Client: My target is an RNA-binding protein from an Eisenbacteria bacterium, possibly just one domain of it: MRLDLVLNHLCVFKTRSQAGKACDGGRVWVNGEAARASRPVHVGDVIRFRDSLARFEEEIEVLEVPSGPVPKSRAREMFRVLERRRIENPWDE

The starting nanobody is: QVQLVESGGGLVQAGGSLRLSCAASGFSVSSTNAHWYRQAPGKEREWVAAIVPSRGGMHYADSVKGRFTISRDNAKNTVYLQMNSLKPEDTAVYYCNVIKRERRKPAKTYWGQGTQVTVSA

Here is the predicted structure of the unmutated complex.
């Protein structure tokens, strides 16, 4: 399934368009490499992305790939948060 | 210094078995996410299997479920793909892919150079 769809179905981004813009803007990495919205996502992929609203960077591990929209409580079971941090925080550098 | 070396490919008749190895040096595979991919001539690269550190962390493409088994031997620092009941459609170059997570840094991904698997009718 495409990266932009997965990010939307996992409720990481509110809309597919927002997820696609994040990919096109170079704000999403899969397995350490900048990724296009069309990149296929598989279980065990590590996705890092920047929150456009708060300048946070988050890294998740894909546990299940959704086949379509799922409730938010179900989506939380489909990935694991590995790290979340402020991008320009001097304590993190 | 970091290296992934795949081995175990070859020519086998349909219905046969092969075991692919992906030996790592320069880092430990025990805390990594690992995948096997394959690519047949003229086709896009296809995901085959994943193993992740968590319990029950083995996953397979529908086309190989029940026939292939991914595993990890931490003592040998090696990821395996056991391929049984091989079909001509399994003919491809098989690639090992390992993702090493870093704290406060982007993950690092490593690829092997591939090992050829050819399944004759």
């Amino acid at each position: 399934m495409r990266l932009d769809l997965v990010l939307n179905h996992l409720c990481v981004f509110k809309t597919r368009s927002q997820a696609g813009k994040a990919c096109d803007g170079g704000r999403v990495w899969v397995n350490g490499e900048a990724a296009r919205a069309s990149r296929p996502v598989h279980v065990g992929d590590v996705i890092r992305f920047r929150d456009s609203l708060a300048r946070f960077e988050e890294e998740i591990e894909v546990l299940e790939v959704p086949s379509g929209p799922v409730p938010k409580s179900r989506a939380r079971e489909m990935f694991r948060v590995l790290e979340r941090r402020r991008i320009e925080n001097p304590w993190d550098e | 210094q970091v290296q992934l070396v795949e081995s175990g490919g070859g020519l086998v008749q349909a219905g046969g078995s092969l075991r692919l190895s992906c030996a790592a040096s320069g880092f430990s595979v025990s805390s990594t996410n690992a995948h096997w991919y394959r690519q047949a001539p003229g086709k896009e690269r296809e995901w085959v299997a994943a193993i992740v550190p968590s319990r029950g962390g083995m996953h397979y493409a529908d086309s190989v479920k029940g026939r292939f088994t991914i595993s990890r031997d931490n003592a040998k620092n090696t990821v395996y793909l056991q391929m049984n009941s091989l079909k001509p459609e399994d003919t491809a170059v098989y690639y090992c892919n390992v993702i090493k997570r870093e704290r406060r840094k982007p993950a690092k991904t490593y690829w092997g150079q591939g090992t050829q698997v050819t399944v004759s009718a």

How does it sit?

Consultant: Every structure and outcome here is predicted, and none comes from measurement. Numbering is sequential along each chain, not by an antibody scheme.

The binder's Asn33 and His35 in CDR1 hydrogen-bond to the backbone of target Gly44, and Asn33 also bonds to target Glu61. Binder Trp47 and His59 rest on target loop residues His42 and Val43. In CDR3, Ile99, Arg101 and Thr109 together cover target Asn31, Glu33, Val46 and Leu82, while the backbones of binder Arg104 and Lys105 bond to target Glu83 and Arg48.

Client: What does the binder mutation Lys108Tyr do?

Consultant: It ranks about the same, so the start remains the incumbent, the best design so far. Lysine only grazes target Asn31, and tyrosine only grazes Asn31 and Gly32. Contacts shift elsewhere without net benefit.

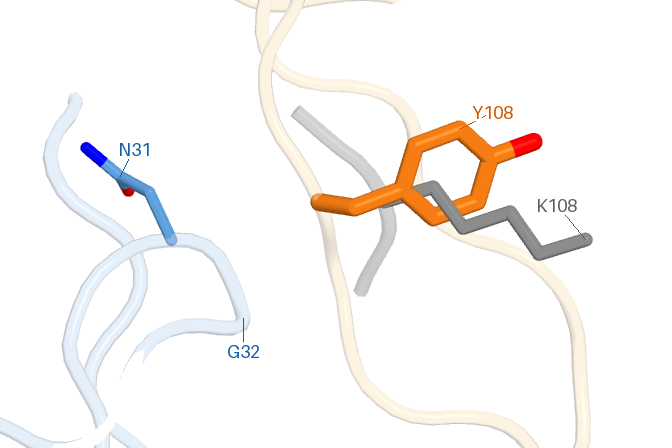
Lys108Tyr near target Asn31 and Gly32, with the old side chain gray, the new one orange and target residues blue. Dashes in these pictures mark polar contacts in a single prediction; the discussion ignores those that don't recur across predictions.

Client: And Ser54Asn in CDR2?

Consultant: Predicted affinity is essentially unchanged. Either side chain merely brushes target Arg80, which suggests a peripheral position.

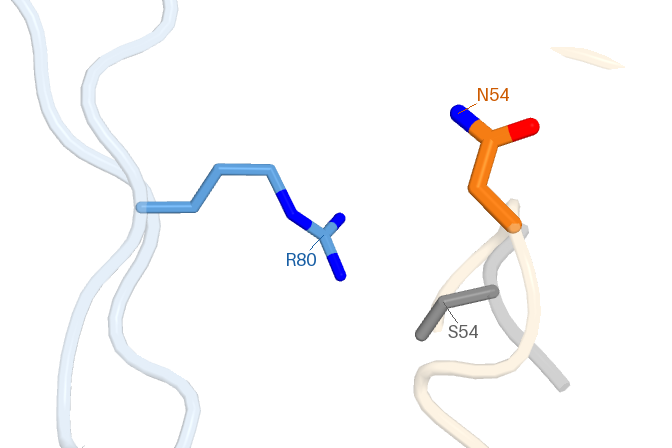
Ser54Asn near target Arg80.

Client: What about His59Leu/Pro106Lys?

Consultant: The modelled interaction gets weaker. Leucine keeps histidine's contact with target Val43. In CDR3, proline hardly reaches target Arg48, whereas lysine lies against it, positive beside positive. Repulsion is plausible, but neither mutation is seen alone.

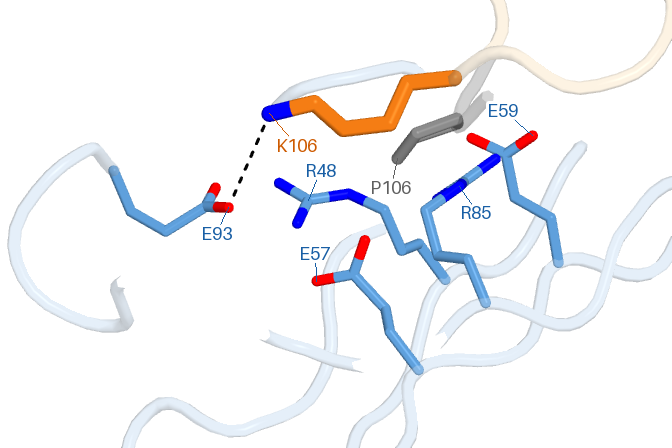
Pro106Lys with target Arg48, Glu57 and Glu59, the old binder overlaid on the new pose.

Client: How does His35Asn fare?

Consultant: It ranks worse. Histidine sits against target Gly44 and bonds to its backbone, while asparagine holds no steady contact, probably because it is too short.

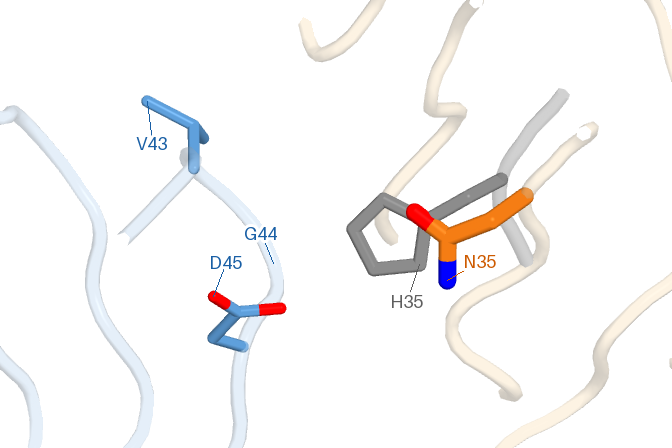
His35Asn with target Val43, Gly44 and Asp45.

Client: And Ala107Ser/Thr109Val in CDR3?

Consultant: This mutant ranks level with the incumbent and is not kept. Serine adds backbone and side-chain hydrogen bonds to target Glu59, and valine trades contact with target Glu33 for Gly32 while staying on Asn31. Extra bonds need not pay, perhaps because polar groups must give up water to form them.

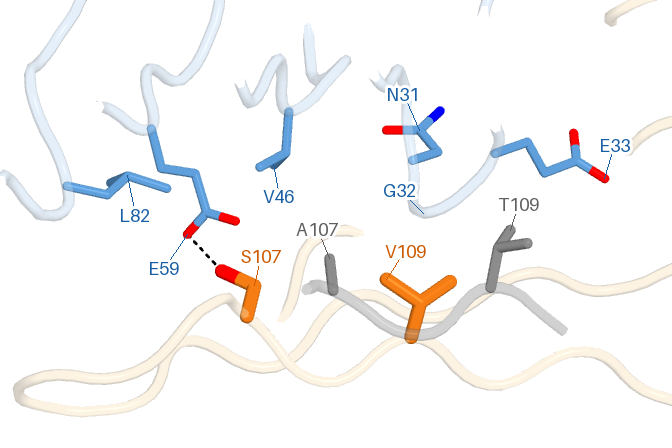
Ala107Ser/Thr109Val with target Asn31, Gly32, Glu33 and Glu59.

Client: What happens with Arg104Tyr?

Consultant: Predicted affinity decreases. The arginine lies along target Arg85 and bonds through its backbone to target Glu83. Tyrosine loses both interactions and only skims Glu83, which may loosen this part of CDR3.

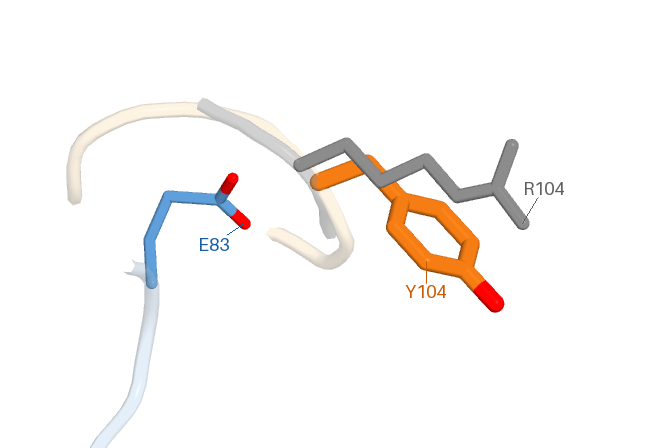
Arg104Tyr near target Glu83, the old binder overlaid on the new pose.

Client: And Thr109Leu?

Consultant: The modelled interface deteriorates. Threonine touches target Asn31 and Glu33, leucine only Asn31. Since the mutant carrying valine holds level, leucine's shape is a likelier cause than the missing hydroxyl.

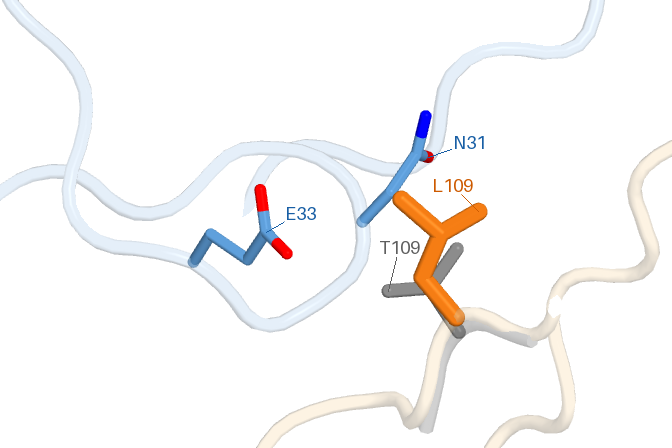
Thr109Leu with target Asn31 and Glu33.

Client: What about Arg101Lys/Pro106His?

Consultant: The modelled interaction gets stronger, and this mutant becomes the incumbent. Lys101 gives up arginine's contact with target Val46, keeps Leu82 and forms a salt bridge with Glu61, despite the target's positive Arg80 nearby. His106 settles against target Arg48, which proline scarcely reaches, and hydrogen-bonds to target Glu57. The backbone of binder Ala107 also bonds to target Glu59. Both new side chains find acidic partners, so either or both could be responsible.

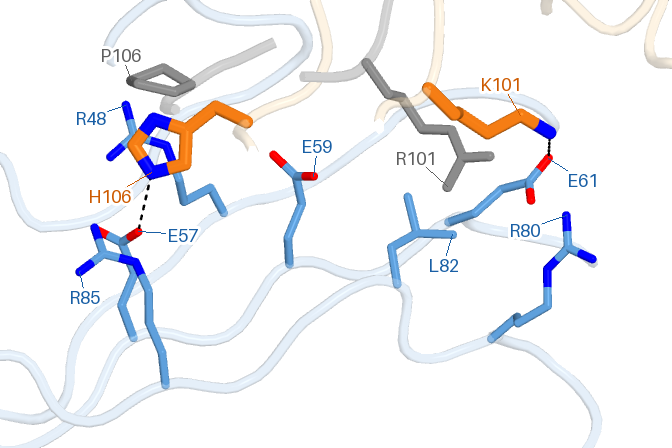
Arg101Lys/Pro106His with target Arg48, Glu57, Glu61, Arg80 and Leu82.

Client: How does His59Trp/Ala107Asn compare?

Consultant: It ranks far worse. Tryptophan still meets target Val43, and asparagine replaces the backbone bond to target Glu59 with a side-chain one. Binder His106 loses its bond to target Glu57, and binder Lys101 fits less closely against target Glu61. Added bulk may displace CDR3, though either mutation could be to blame.

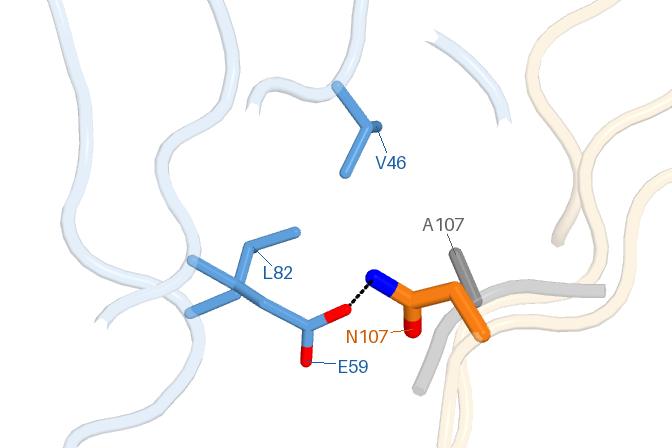
Ala107Asn with target Val46, Glu59 and Leu82.

Client: And Ala50Ile/Ala107Lys?

Consultant: Predicted affinity decreases sharply. In the incumbent, Ala50 of CDR2 lightly touches target Val43, and Ala107 bonds to target Glu59. The mutant has no reliable placement on the target, so crowding by the larger side chains is only a guess.

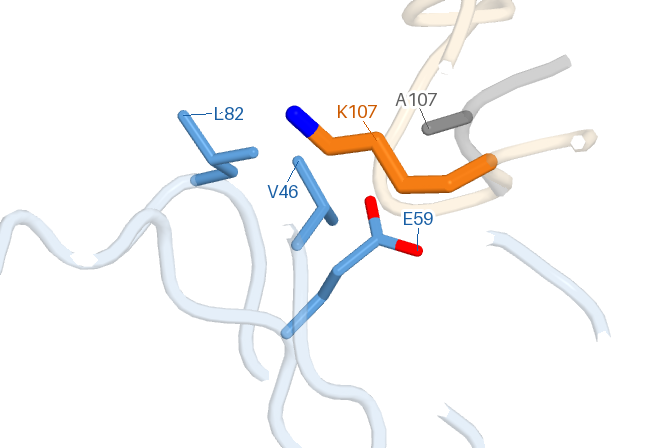
Ala107Lys overlaid on the earlier design's pose, with target Val46, Glu59 and Leu82.

Client: What does Val52Ile do?

Consultant: The modelled interface is about as good as before, and the incumbent stays. This CDR2 valine grazes target Gly44, and the extra methyl group adds only a glancing touch on Val43.

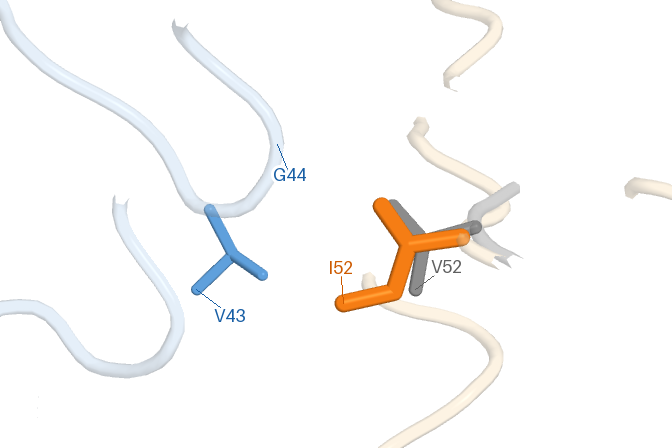
Val52Ile near target Val43 and Gly44.

Client: And Ala50Gln?

Consultant: The modelled interaction gets much weaker. No dependable bound arrangement emerges, so there are no new contacts to interpret. Both mutants that enlarge binder Ala50 fare badly, suggesting little room beside target Val43.

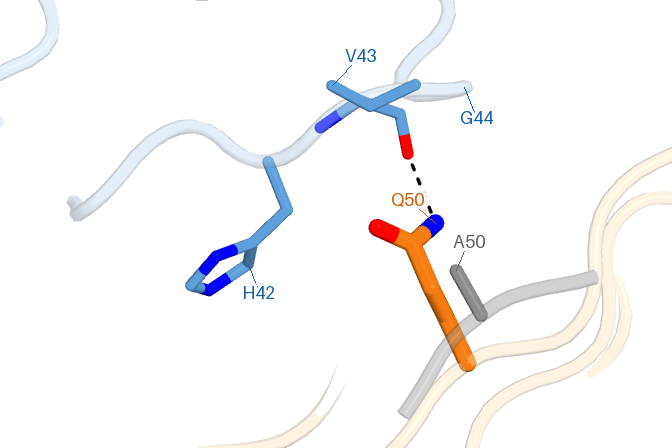
Ala50Gln with target His42, Val43 and Gly44.

Client: What about Asn97Leu?

Consultant: Predicted affinity increases, and Leu97 joins Lys101 and His106 in the incumbent. At the base of CDR3, asparagine hardly meets target Asn31, whereas leucine fits against it. A nonpolar side chain probably fills this space without needing hydrogen-bond partners of its own.

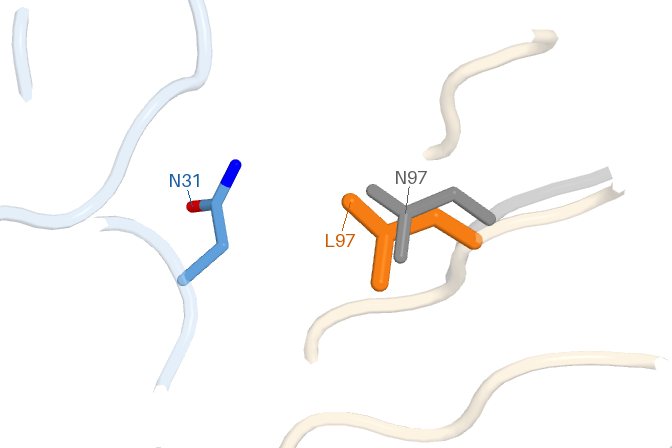
Asn97Leu with target Asn31.

Client: How does Asn33Lys fare?

Consultant: The modelled interface deteriorates badly. Lysine touches target Val46 and forms a salt bridge with Glu61, but loses asparagine's bond to the Gly44 backbone and approaches positive Arg80. Binder Lys101 switches from target Glu61 to Glu59 and Glu83. The new charge pairs apparently cannot replace asparagine's short link between two strands.

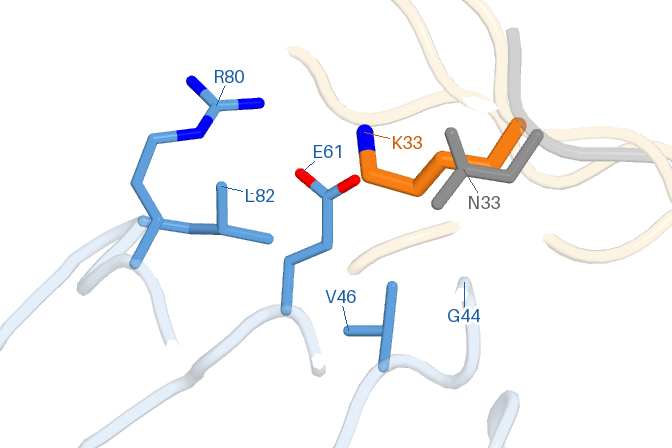
Asn33Lys with target Gly44, Val46, Glu61 and Arg80.

Client: And Val52Asn/Lys101Gln?

Consultant: That mutant ranks far worse. Binder position 52 still only skims target Val43 and Gly44. Neutral glutamine keeps target Leu82 but loses the Glu61 salt bridge, and binder Asn33 loses its bonds to target Gly44 and Glu61. Those losses probably matter, though the two mutations cannot be separated.

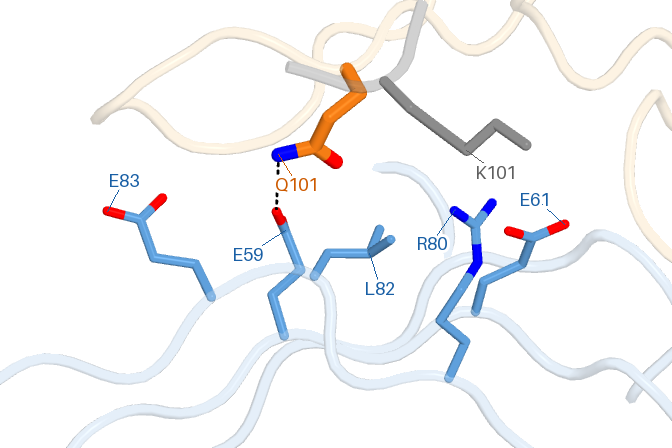
Lys101Gln with target Glu61, Arg80 and Leu82.

Client: What about Lys105Arg/Thr109His?

Consultant: Predicted affinity holds about steady, so neither is kept. Where lysine only brushes target Glu83, arginine bonds to it through its own backbone. Histidine stays against target Asn31 and bonds to the backbone of Gly32 instead of Asn31, seemingly an even trade.

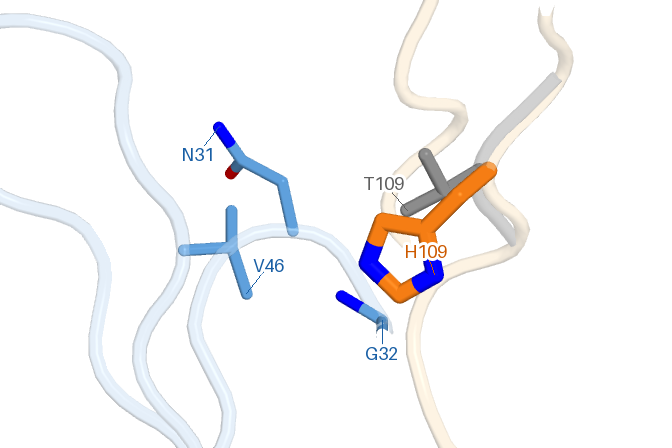
Thr109His with target Asn31, Gly32 and Val46.

Client: And Ala107Gly?

Consultant: The modelled interaction gets weaker. The backbone bond to target Glu59 survives, so the contacts do not explain it. Glycine may make the loop too flexible.

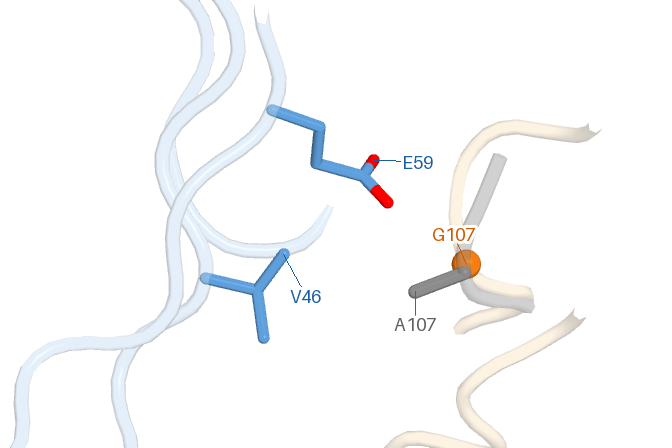
Ala107Gly with target Val46 and Glu59.

Client: What does Lys101Asp/His106Thr do?

Consultant: It ranks worse. Aspartate still touches target Leu82, but forfeits the Glu61 salt bridge and puts negative charge near Glu59. Threonine stays on target Arg48 without bonding to Glu57. Either loss could matter, and new CDR2 contacts with target Val43, Glu61 and Leu63 do not compensate.

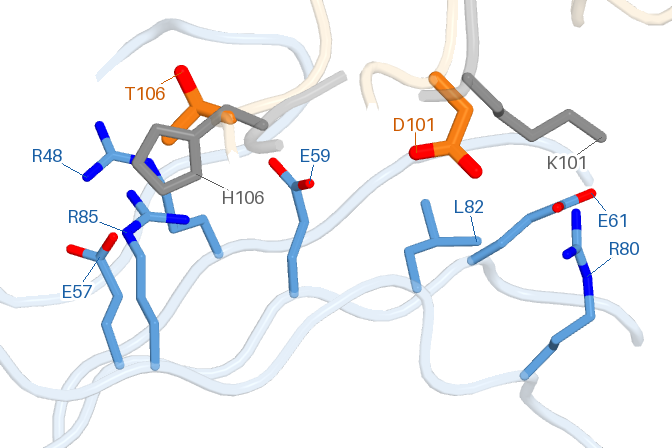
Lys101Asp/His106Thr with target Arg48, Glu57, Glu59, Glu61 and Leu82.

Client: Which design is best overall?

Consultant: The one carrying Asn97Leu/Arg101Lys/Pro106His. It ranks better than the start, though its predicted interface is only moderately certain. Its sequence is: QVQLVESGGGLVQAGGSLRLSCAASGFSVSSTNAHWYRQAPGKEREWVAAIVPSRGGMHYADSVKGRFTISRDNAKNTVYLQMNSLKPEDTAVYYCLVIKKERRKHAKTYWGQGTQVTVSA

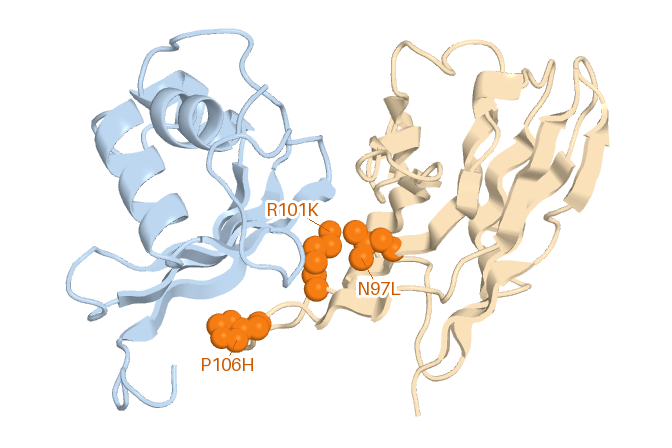
The whole final complex, with the target pale blue, the binder pale orange and side chains that differ from the start as orange spheres.

Client: So what does this target want from a binder?

Consultant: The predictions favor Asn33 and His35 as hydrogen-bonding anchors on the backbone of target Gly44, with binder Trp47 and His59 covering target His42 and Val43. Around target Asn31 they favor nonpolar Leu97 and Ile99, alongside Thr109. Along the target's acidic strand, the preferred combination is a positive Lys101 for Glu61, a hydrogen-bonding His106 for Glu57, and a small Ala107 whose backbone meets Glu59. The binder's framework adds polar contacts from Tyr37, Glu44 and Arg45 to target Arg39, Arg36 and Glu33, respectively.

On the binder, the predictions argue against enlarging Ala50, shortening His35, and placing lysine at 33, tyrosine at 104, glycine at 107 or leucine at 109. Paired mutations also cast doubt on removing the positive charge at 101, putting lysine at 106 or adding bulk at 107. They do not favor gaining a salt bridge at the cost of a backbone anchor.